How does an antibody grip a surface crowded with positive charge? This site on bacterial small ribosomal subunit protein bS20 is mostly helical and rich in arginine and lysine, whose long side chains offer both a charged tip and a hydrocarbon stem.

Target sequence: MANTFSALKRARQAKTRTMFNQRRKSRLRHAIRKLRRLLESKDIEGAKALLPQTFSIIDRAAKWGIIKKNTAARYKSRLTHRLNALSSKAA

Starting antibody Fv: VH: QVQLVQSGAEVKKPGASVKVSCKASGYTFTDYEMHWVRQAPGQRLEWMGDIFPEPGLTGYNQKFKGRVTITRDTSASTAYMELSSLRSEDTAVYYCARFGPGAFDSWGQGTLVTVSS VL: DIVMTQSPLSLPVTPGEPASISCRSRQSLLDDIDENLLAWYLQKPGQSPQLLIYKASNRASGVPDRFSGSGSGTDFTLKISRVEAEDVGVYYCFQSQDDPFTFGGGTKLEIK

Folding the sequences together gives this model.
């Protein structure tokens, strides 16, 4: 048997949580796309400089449950691979 | 609430330039990419390019290379798109759009640019 | 450029009936972590486009649950379980997997 007041409170909390998660997801994608843009333009130094901040954003997203820990690890792994491949060609 | 308000309609002659503004409110301007998309009459939407407001990093559709310039004023929360060497084929509604989680989640009202002799 | 092909081009429907729109990309829309970067927009007559679906299957805020998206890789579908008069307009699929971002040619949904 559902308590009407408790059900209304839970619905409001779920709506608020959804809005925060959407904003957090958008910020995560923005950060990743910025780093990818630097990699695509072959700006090795810019990508290296941004990498720590981008990884921090990815790790926070995993801690907040916006993405799974496996997803965060794959983001970081694939971004690192692309940077290393680009650095090898430039050397 | 997110709002993108664009500058008014423009009528231009071939060979001229146009600069459309897009003022953002209701969110932190520097946290999201701003993109520009146009739509010629009866045709599909066409992506023109984008800007990361911090630090002003741009990307362009090669179709418009050399003719489009995207800029922003972070203190005014405003993005700009300038298209030069206008042709009649550039007659279109020009939209700014905020890029969210893999999609444009907010759009400006559109700016009609008419290019006629 | 990732070519996006929609079908049908025109979709006359009777109110209350279901509708289905297909979108095919020439290249996979899966990103580095296997998320499909495919969205659906509705452009109602005289209006800016509005987001319906992002990442293939997620409804945007405020979009009725009669709209659903499915598919993966290169084949995607937008379904409307019961078409209403307010659903009239042109539907576009859109990819953000690779630059330049590209839209499908559109599907005009009409009440017959």
């Amino acid at each position: 048997m559902a308590n009407t007041f408790s059900a209304l409170k839970r619905a409001r909390q779920a709506k608020t949580r959804t809005m925060f998660n959407q904003r957090r997801k958008s910020r995560l994608r923005h950060a990743i796309r910025k780093l990818r843009r630097l990699l695509e333009s072959k700006d090795i130094e810019g990508a290296k400089a941004l990498l720590p901040q981008t990884f921090s954003i990815i790790d926070r997203a995993a801690k907040w449950g916006i993405i799974k820990k496996n997803t965060a690890a794959r983001y970081k792994s694939r971004l690192t691979h692309r940077l290393n491949a680009l650095s090898s060609k430039a050397a | 609430q997110v709002q993108l308000v664009q500058s008014g309609a423009e009528v231009k002659k071939p060979g001229a330039s146009v600069k459309v503004s897009c003022k953002a409110s209701g969110y932190t301007f520097t946290d999201y990419e701003m993109h520009w998309v146009r739509q010629a009459p009866g045709q599909r939407l066409e992506w023109m390019g984008d800007i990361f407001p911090e630090p002003g990093l741009t990307g362009y559709n090669q179709k418009f290379k050399g003719r489009v310039t995207i800029t922003r004023d972070t203190s005014a929360s405003t993005a700009y798109m300038e298209l030069s060497s206008l042709r009649s084929e550039d007659t279109a509604v020009y939209y700014c759009a905020r890029f969210g989680p893999g999609a444009f989640d907010s759009w400006g009202q559109g700016t009609l640019v008419t290019v006629s002799s | 450029d990732i070519v996006m092909t929609q079908s049908p081009l025109s979709l006359p429907v009777t109110p209350g009936e279901p509708a289905s729109i297909s979108c095919r990309s020439r290249q996979s829309l899966l990103d580095d972590i296997d998320e499909n970067l495919l969205a659906w927009y509705l452009q109602k007559p005289g209006q800016s486009p509005q987001l319906l679906i992002y990442k293939a299957s997620n409804r945007a805020s405020g979009v009725p649950d009669r709209f659903s998206g499915s598919g993966s890789g290169t084949d995607f579908t937008l379904k409307i379980s019961r078409v209403e008069a307010e659903d009239v307009g042109v539907y576009y699929c859109f990819q953000s997997q690779d630059d330049p971002f590209t839209f499908g040619g559109g599907t005009k949904l009409e009440i017959k």

Numbering is sequential along each chain. Binder residues carry VH or VL, and all others belong to the target. Every structure and binding effect here is computed rather than measured, and could be mistaken.

The starting design is the current lead at the outset. Its VH F52 lies against H30, R33, K34 and R37, while acidic residues from both chains pair with arginines.

From what the model says, VH T30S likely has no effect on binding. This CDR-H1 threonine only grazes H30, and serine makes no lasting contact, so the missing methyl group probably contributes little. The edit is not kept.

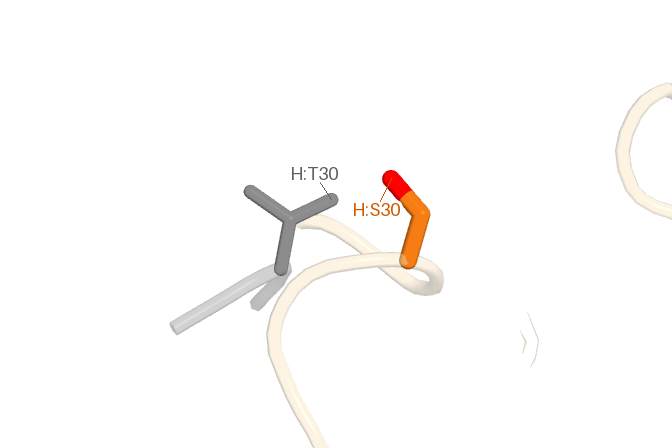
VH T30S, with no target residue near enough to draw; close-ups show the old side chain in gray, the new in orange and target residues in blue. These views use one predicted model apiece and draw its polar contacts as dashes; the text counts only contacts that most of the models share.

Predicted binding with VH Y32L holds. The CDR-H1 tyrosine rests on S26, whereas leucine just brushes H30, and the salt bridge from VH D31 to R27 disappears. Neither lost contact seems essential, but with no gain the tyrosine stays.

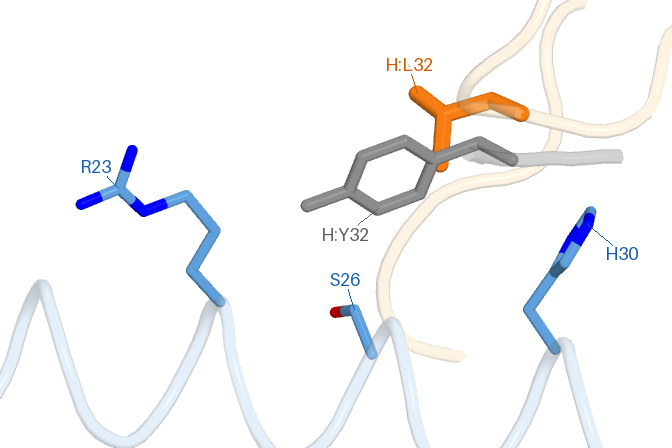
VH Y32L beside target R23, S26 and H30.

For VL I33V, the computed binding verdict is steady. Shortening this CDR-L1 side chain trades packing on R74 and Y75 for packing on I67, and the bridge from VH D31 to R27 again drops out. One nonpolar contact apparently substitutes for another, and the current lead stands.

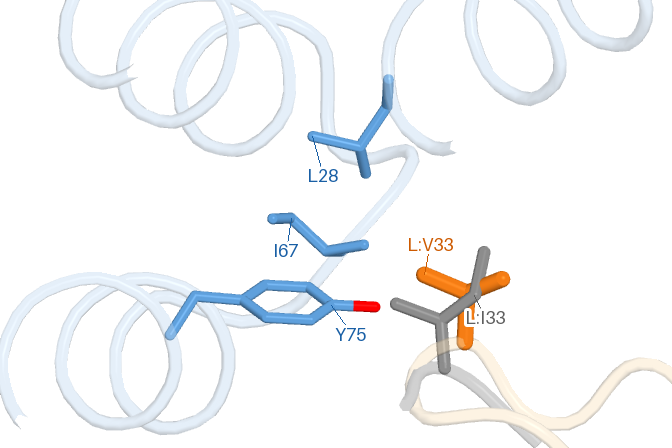
VL I33V with target L28, I67 and Y75, the old binder overlaid on the new pose.

Once the variant with VH F52W and VH D105S is considered, binding is expected to decrease relative to the current lead. In CDR-H2, tryptophan keeps H30 and K34 but loses R33 and R37; in CDR-H3, serine gives up a faint touch on S26. The pose shifts, adding VL contacts while costing VH others. The larger ring may fit poorly, though the two effects cannot be separated. Both edits are dropped.

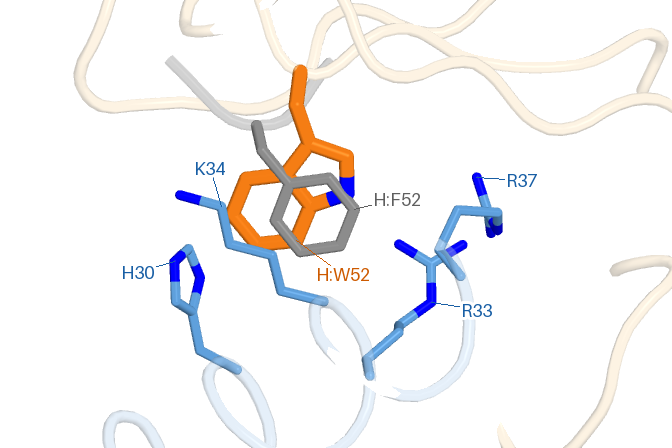
VH F52W among target H30, R33, K34 and R37.

Once VL D98N is made, the modelled interaction is preserved. Neither residue at this CDR-L3 position holds a stable target contact, which may be why the charge is dispensable. VL L37 picks up packing on R29 without evident benefit, and the edit is left behind.

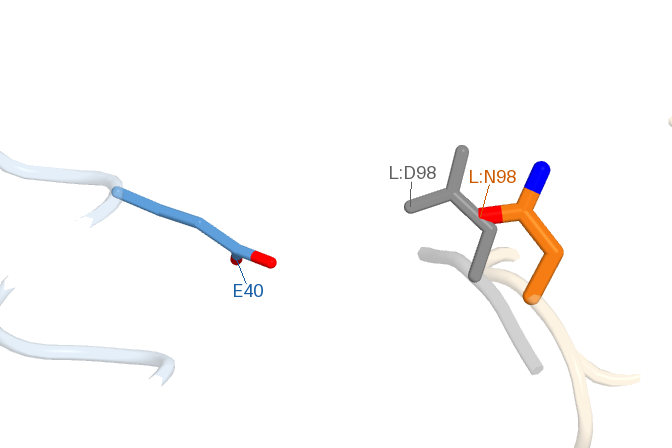
VL D98N near target E40.

VH G100F is expected to raise affinity for the target. The CDR-H3 glycine only skims S26 and R29, while phenylalanine settles against S26, plausibly covering surface that glycine leaves bare. VL I33 moves from Y75 to K25, and VH D31 loses its bridge to R27. This design becomes the current lead.

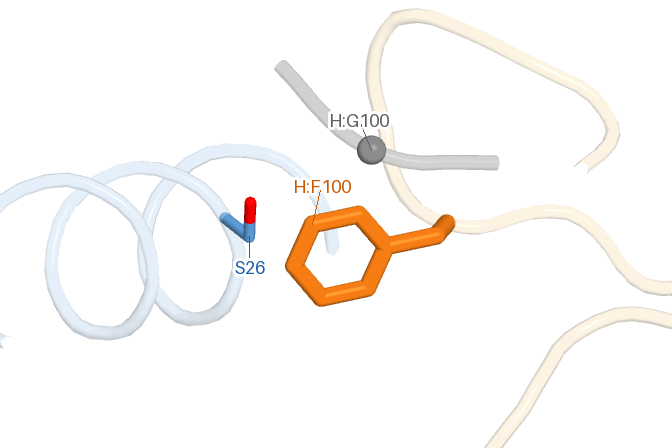
VH G100F with target S26.

According to the model, VL D32V likely diminishes binding. The CDR-L1 aspartate forms a salt bridge with R36 and packs against Y75. Valine keeps Y75 and adds L28 but cannot pair with arginine, and VL D99 now sits near the like-charged E40. Extra nonpolar contact seems a poor exchange for the ion pair, so aspartate stays.

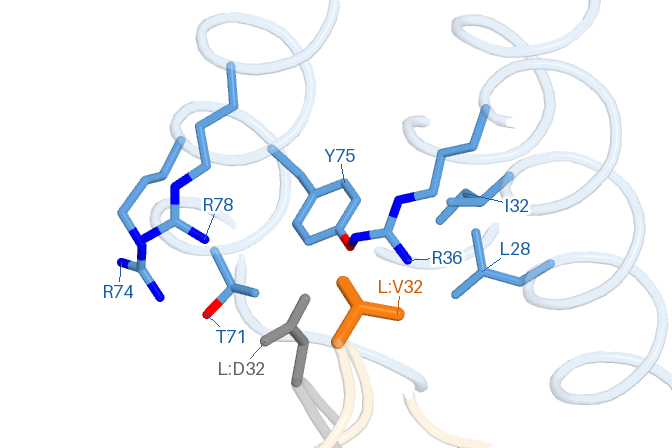
VL D32V amid target L28, R36, Y75, R78 and their neighbors.

With VH T58W, binding is predicted to hold. A backbone hydrogen bond between this CDR-H2 residue and R37 gives way to a glancing contact. The bond appears expendable and the large ring finds little to cover, so the current lead is unchanged.

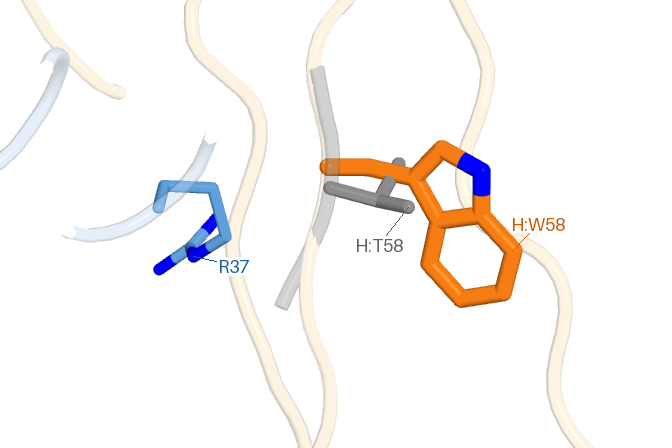
VH T58W beside target R37.

The modelled verdict on VH E54D is steady binding. Both acids make a backbone hydrogen bond with K34, which suggests that this CDR-H2 contact tolerates a side chain one carbon shorter. Glutamate is retained.

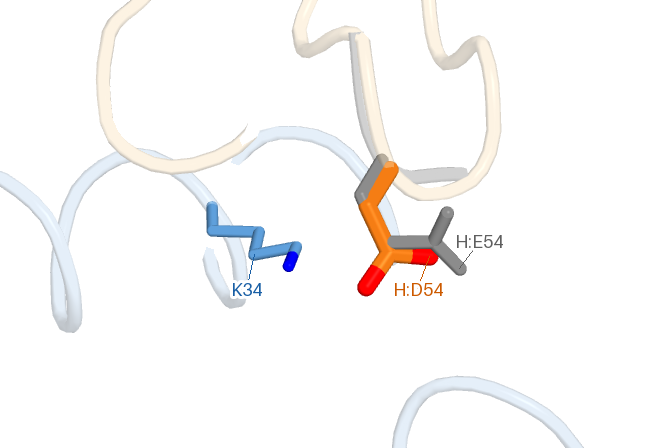
VH E54D beside target K34.

When VH E54D is combined with VH P101Y, binding is expected to stay level with the current lead. VH D54 keeps the K34 bond. In CDR-H3, proline packs on S26 and R29; tyrosine extends this to Q22 and K25 and hydrogen-bonds with K25 and S26. VL I33 loses its hold on R29, however. More contact does not guarantee a better prediction, and neither edit is kept.

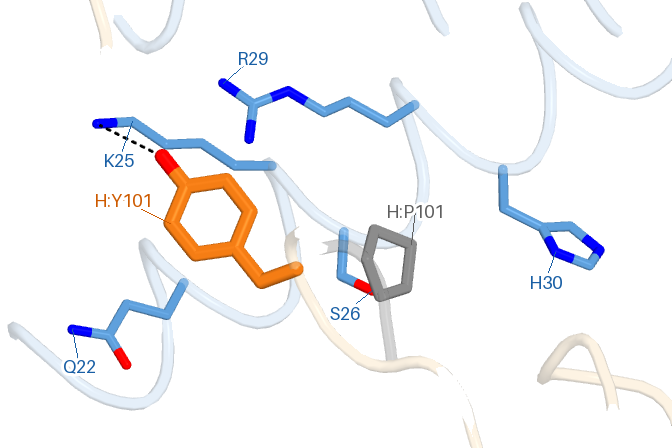
VH P101Y with target Q22, K25, S26, R29 and H30.

Once VL D31F is made, the predicted interaction is severely undermined. This CDR-L1 aspartate forms a salt bridge with R29, whereas phenylalanine only brushes R29 and Y75. VL I33 also leaves K25. Losing the arginine's counter-charge is a likely cause, and the edit is discarded.

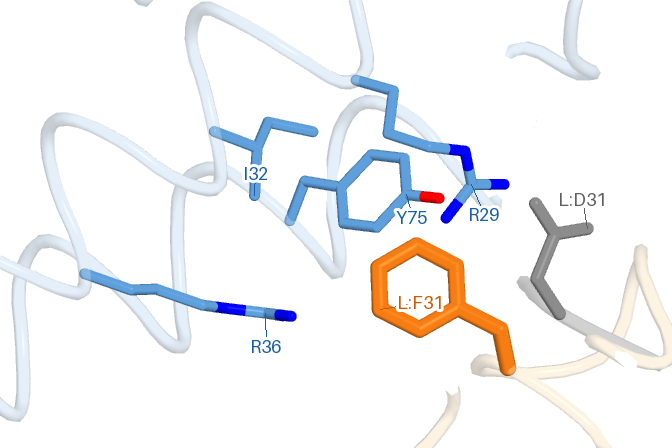
VL D31F near target R29, I32, R36 and Y75.

VL D31L is expected to lower affinity. Leucine also forfeits the R29 bridge and makes no lasting contact in return. Two different hydrophobic replacements now point to the missing carboxylate, with the ring's bulk perhaps explaining its greater cost. Aspartate remains.

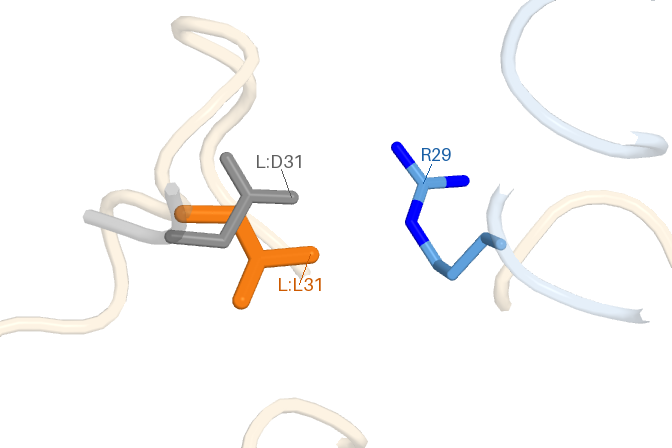
VL D31L near target R29.

From what the model says, VH P101D likely enhances binding. Proline's packing on S26 and R29 is replaced by a salt bridge with R29, a backbone hydrogen bond with S26 and packing on Q22. VH F100 also reaches Q22, and VL D32 gains a bridge to R78 and a backbone bond with R74. Since tyrosine here brought no gain, charge is a plausible explanation. This design is now the current lead.

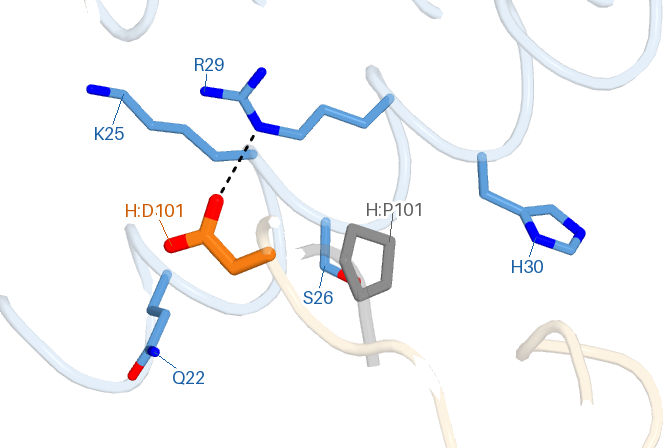
VH P101D with target Q22, K25, S26, R29 and H30.

Predicted binding with VH F52Y worsens. Tyrosine adds hydrogen bonds to R33 and the K34 backbone but loses phenylalanine's packing on R37, and VH E33 stops packing on R33. The hydroxyl may displace a well-seated ring, so phenylalanine stays.

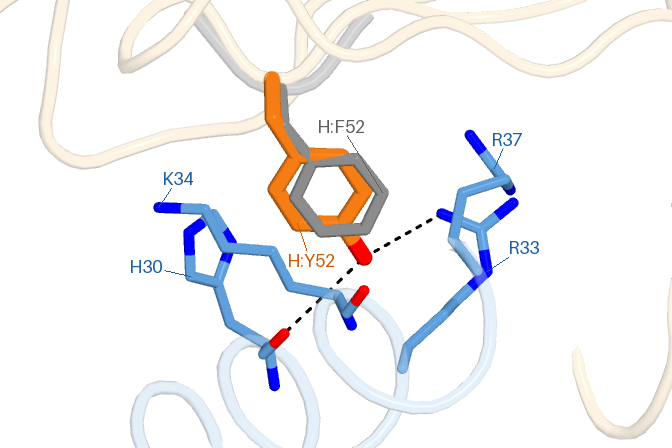
VH F52Y among target H30, R33, K34 and R37.

For VH Y32K with VH G59N, the computed verdict is much worse binding. Lysine loses tyrosine's light touch on S26 and H30, while asparagine in CDR-H2 packs on R37, which glycine only grazed. VH T58 loses its bond to R37, and VH F100 leaves Q22. Added positive charge near a basic target is suspect, especially as leucine was tolerated there earlier, but neither edit is isolated. Both are dropped.

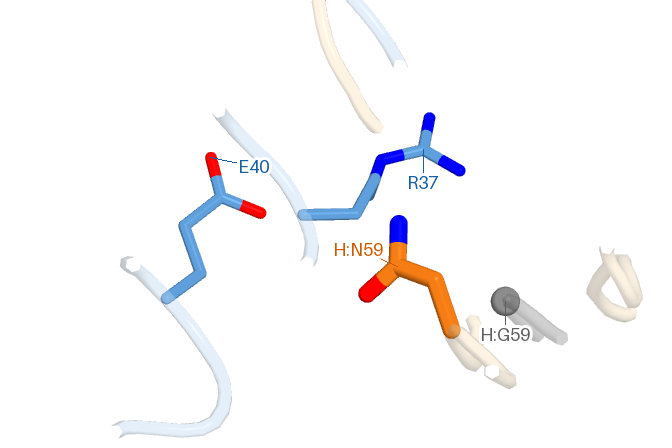
VH G59N near target R37 and E40.

Once the variant with VH F99D and VL I33D is considered, binding is expected to increase over the current lead. In CDR-H3, a ring that scarcely meets R33 becomes an aspartate bridging to R29. VL D33 keeps isoleucine's contacts with I67 and T71 but not Y75. VL S96 gains a backbone hydrogen bond with R29, while VH D101 and VL D31 lose their bridges to it. The arginine may be better accommodated, or the extra negative charge may help generally; neither edit can claim sole credit. Both enter the current lead.

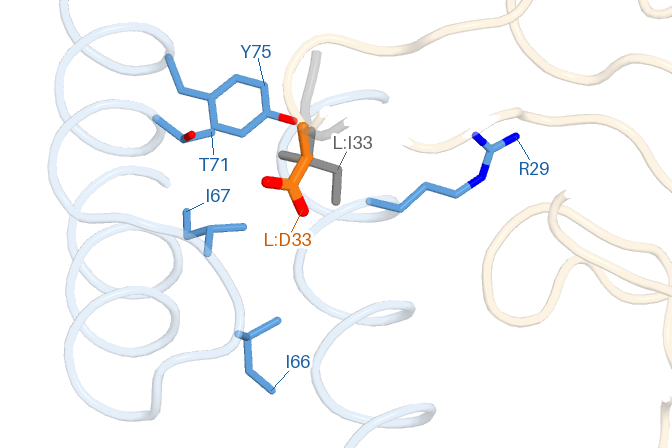
VL I33D with target R29, I66, I67, T71 and Y75.

Made in this new background, VH F52Y is expected to lower affinity sharply. Tyrosine again hydrogen-bonds with R33 and loses R37, as tryptophan also did. That shared loss suggests R37 packing matters, though the contacts do not explain the size of this drop. The edit is rejected.

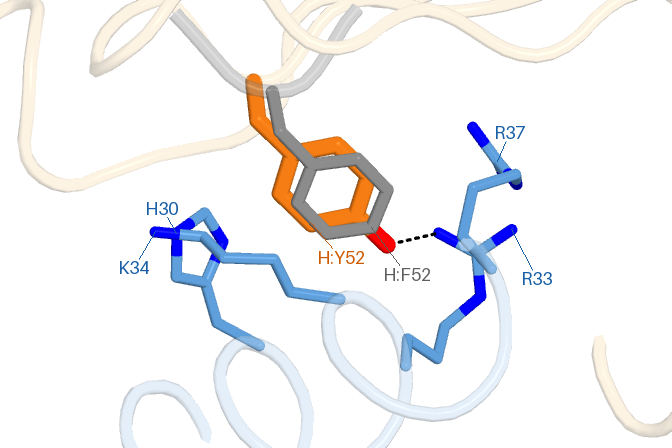
VH F52Y with target H30, R33, K34 and R37.

The best design overall carries VH F99D, VH G100F, VH P101D and VL I33D. It is predicted to bind far better than the start, with a confidently modelled interface.

Final sequence: VH: QVQLVQSGAEVKKPGASVKVSCKASGYTFTDYEMHWVRQAPGQRLEWMGDIFPEPGLTGYNQKFKGRVTITRDTSASTAYMELSSLRSEDTAVYYCARDFDGAFDSWGQGTLVTVSS VL: DIVMTQSPLSLPVTPGEPASISCRSRQSLLDDDDENLLAWYLQKPGQSPQLLIYKASNRASGVPDRFSGSGSGTDFTLKISRVEAEDVGVYYCFQSQDDPFTFGGGTKLEIK

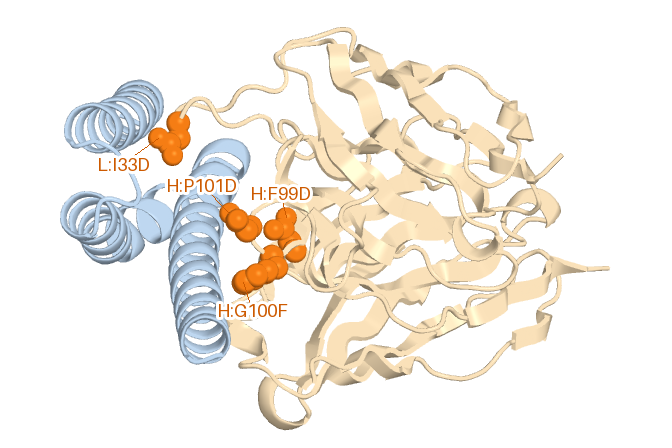
The final complex, with the target pale blue, the binder pale orange and side chains that differ from the start as orange spheres.

The predictions favor carboxylates placed at this target's arginines. VL D32 serves R36 and R78, while VH E33, VH D50 and VL D99, all untested by edits, pair with R33 or R37. R29 appears to need an acidic partner, supplied in the end by VH D99. Aspartate is also favored at VH 101, against S26, and at VL 31, although both give up their R29 bridges in the best design.

The predictions also favor two phenylalanines: VH F52 across H30, R33, K34 and R37, and VH F100 along M19, Q22, R23 and S26. VL 33 accepts isoleucine, valine or, alongside VH D99, aspartate, and the edits tried at VH 30, 54 and 58 and VL 98 matter little. The changes to avoid are hydrophobic replacements at VL 31 and 32, tyrosine at VH 52 and, less certainly, tryptophan there or lysine at VH 32.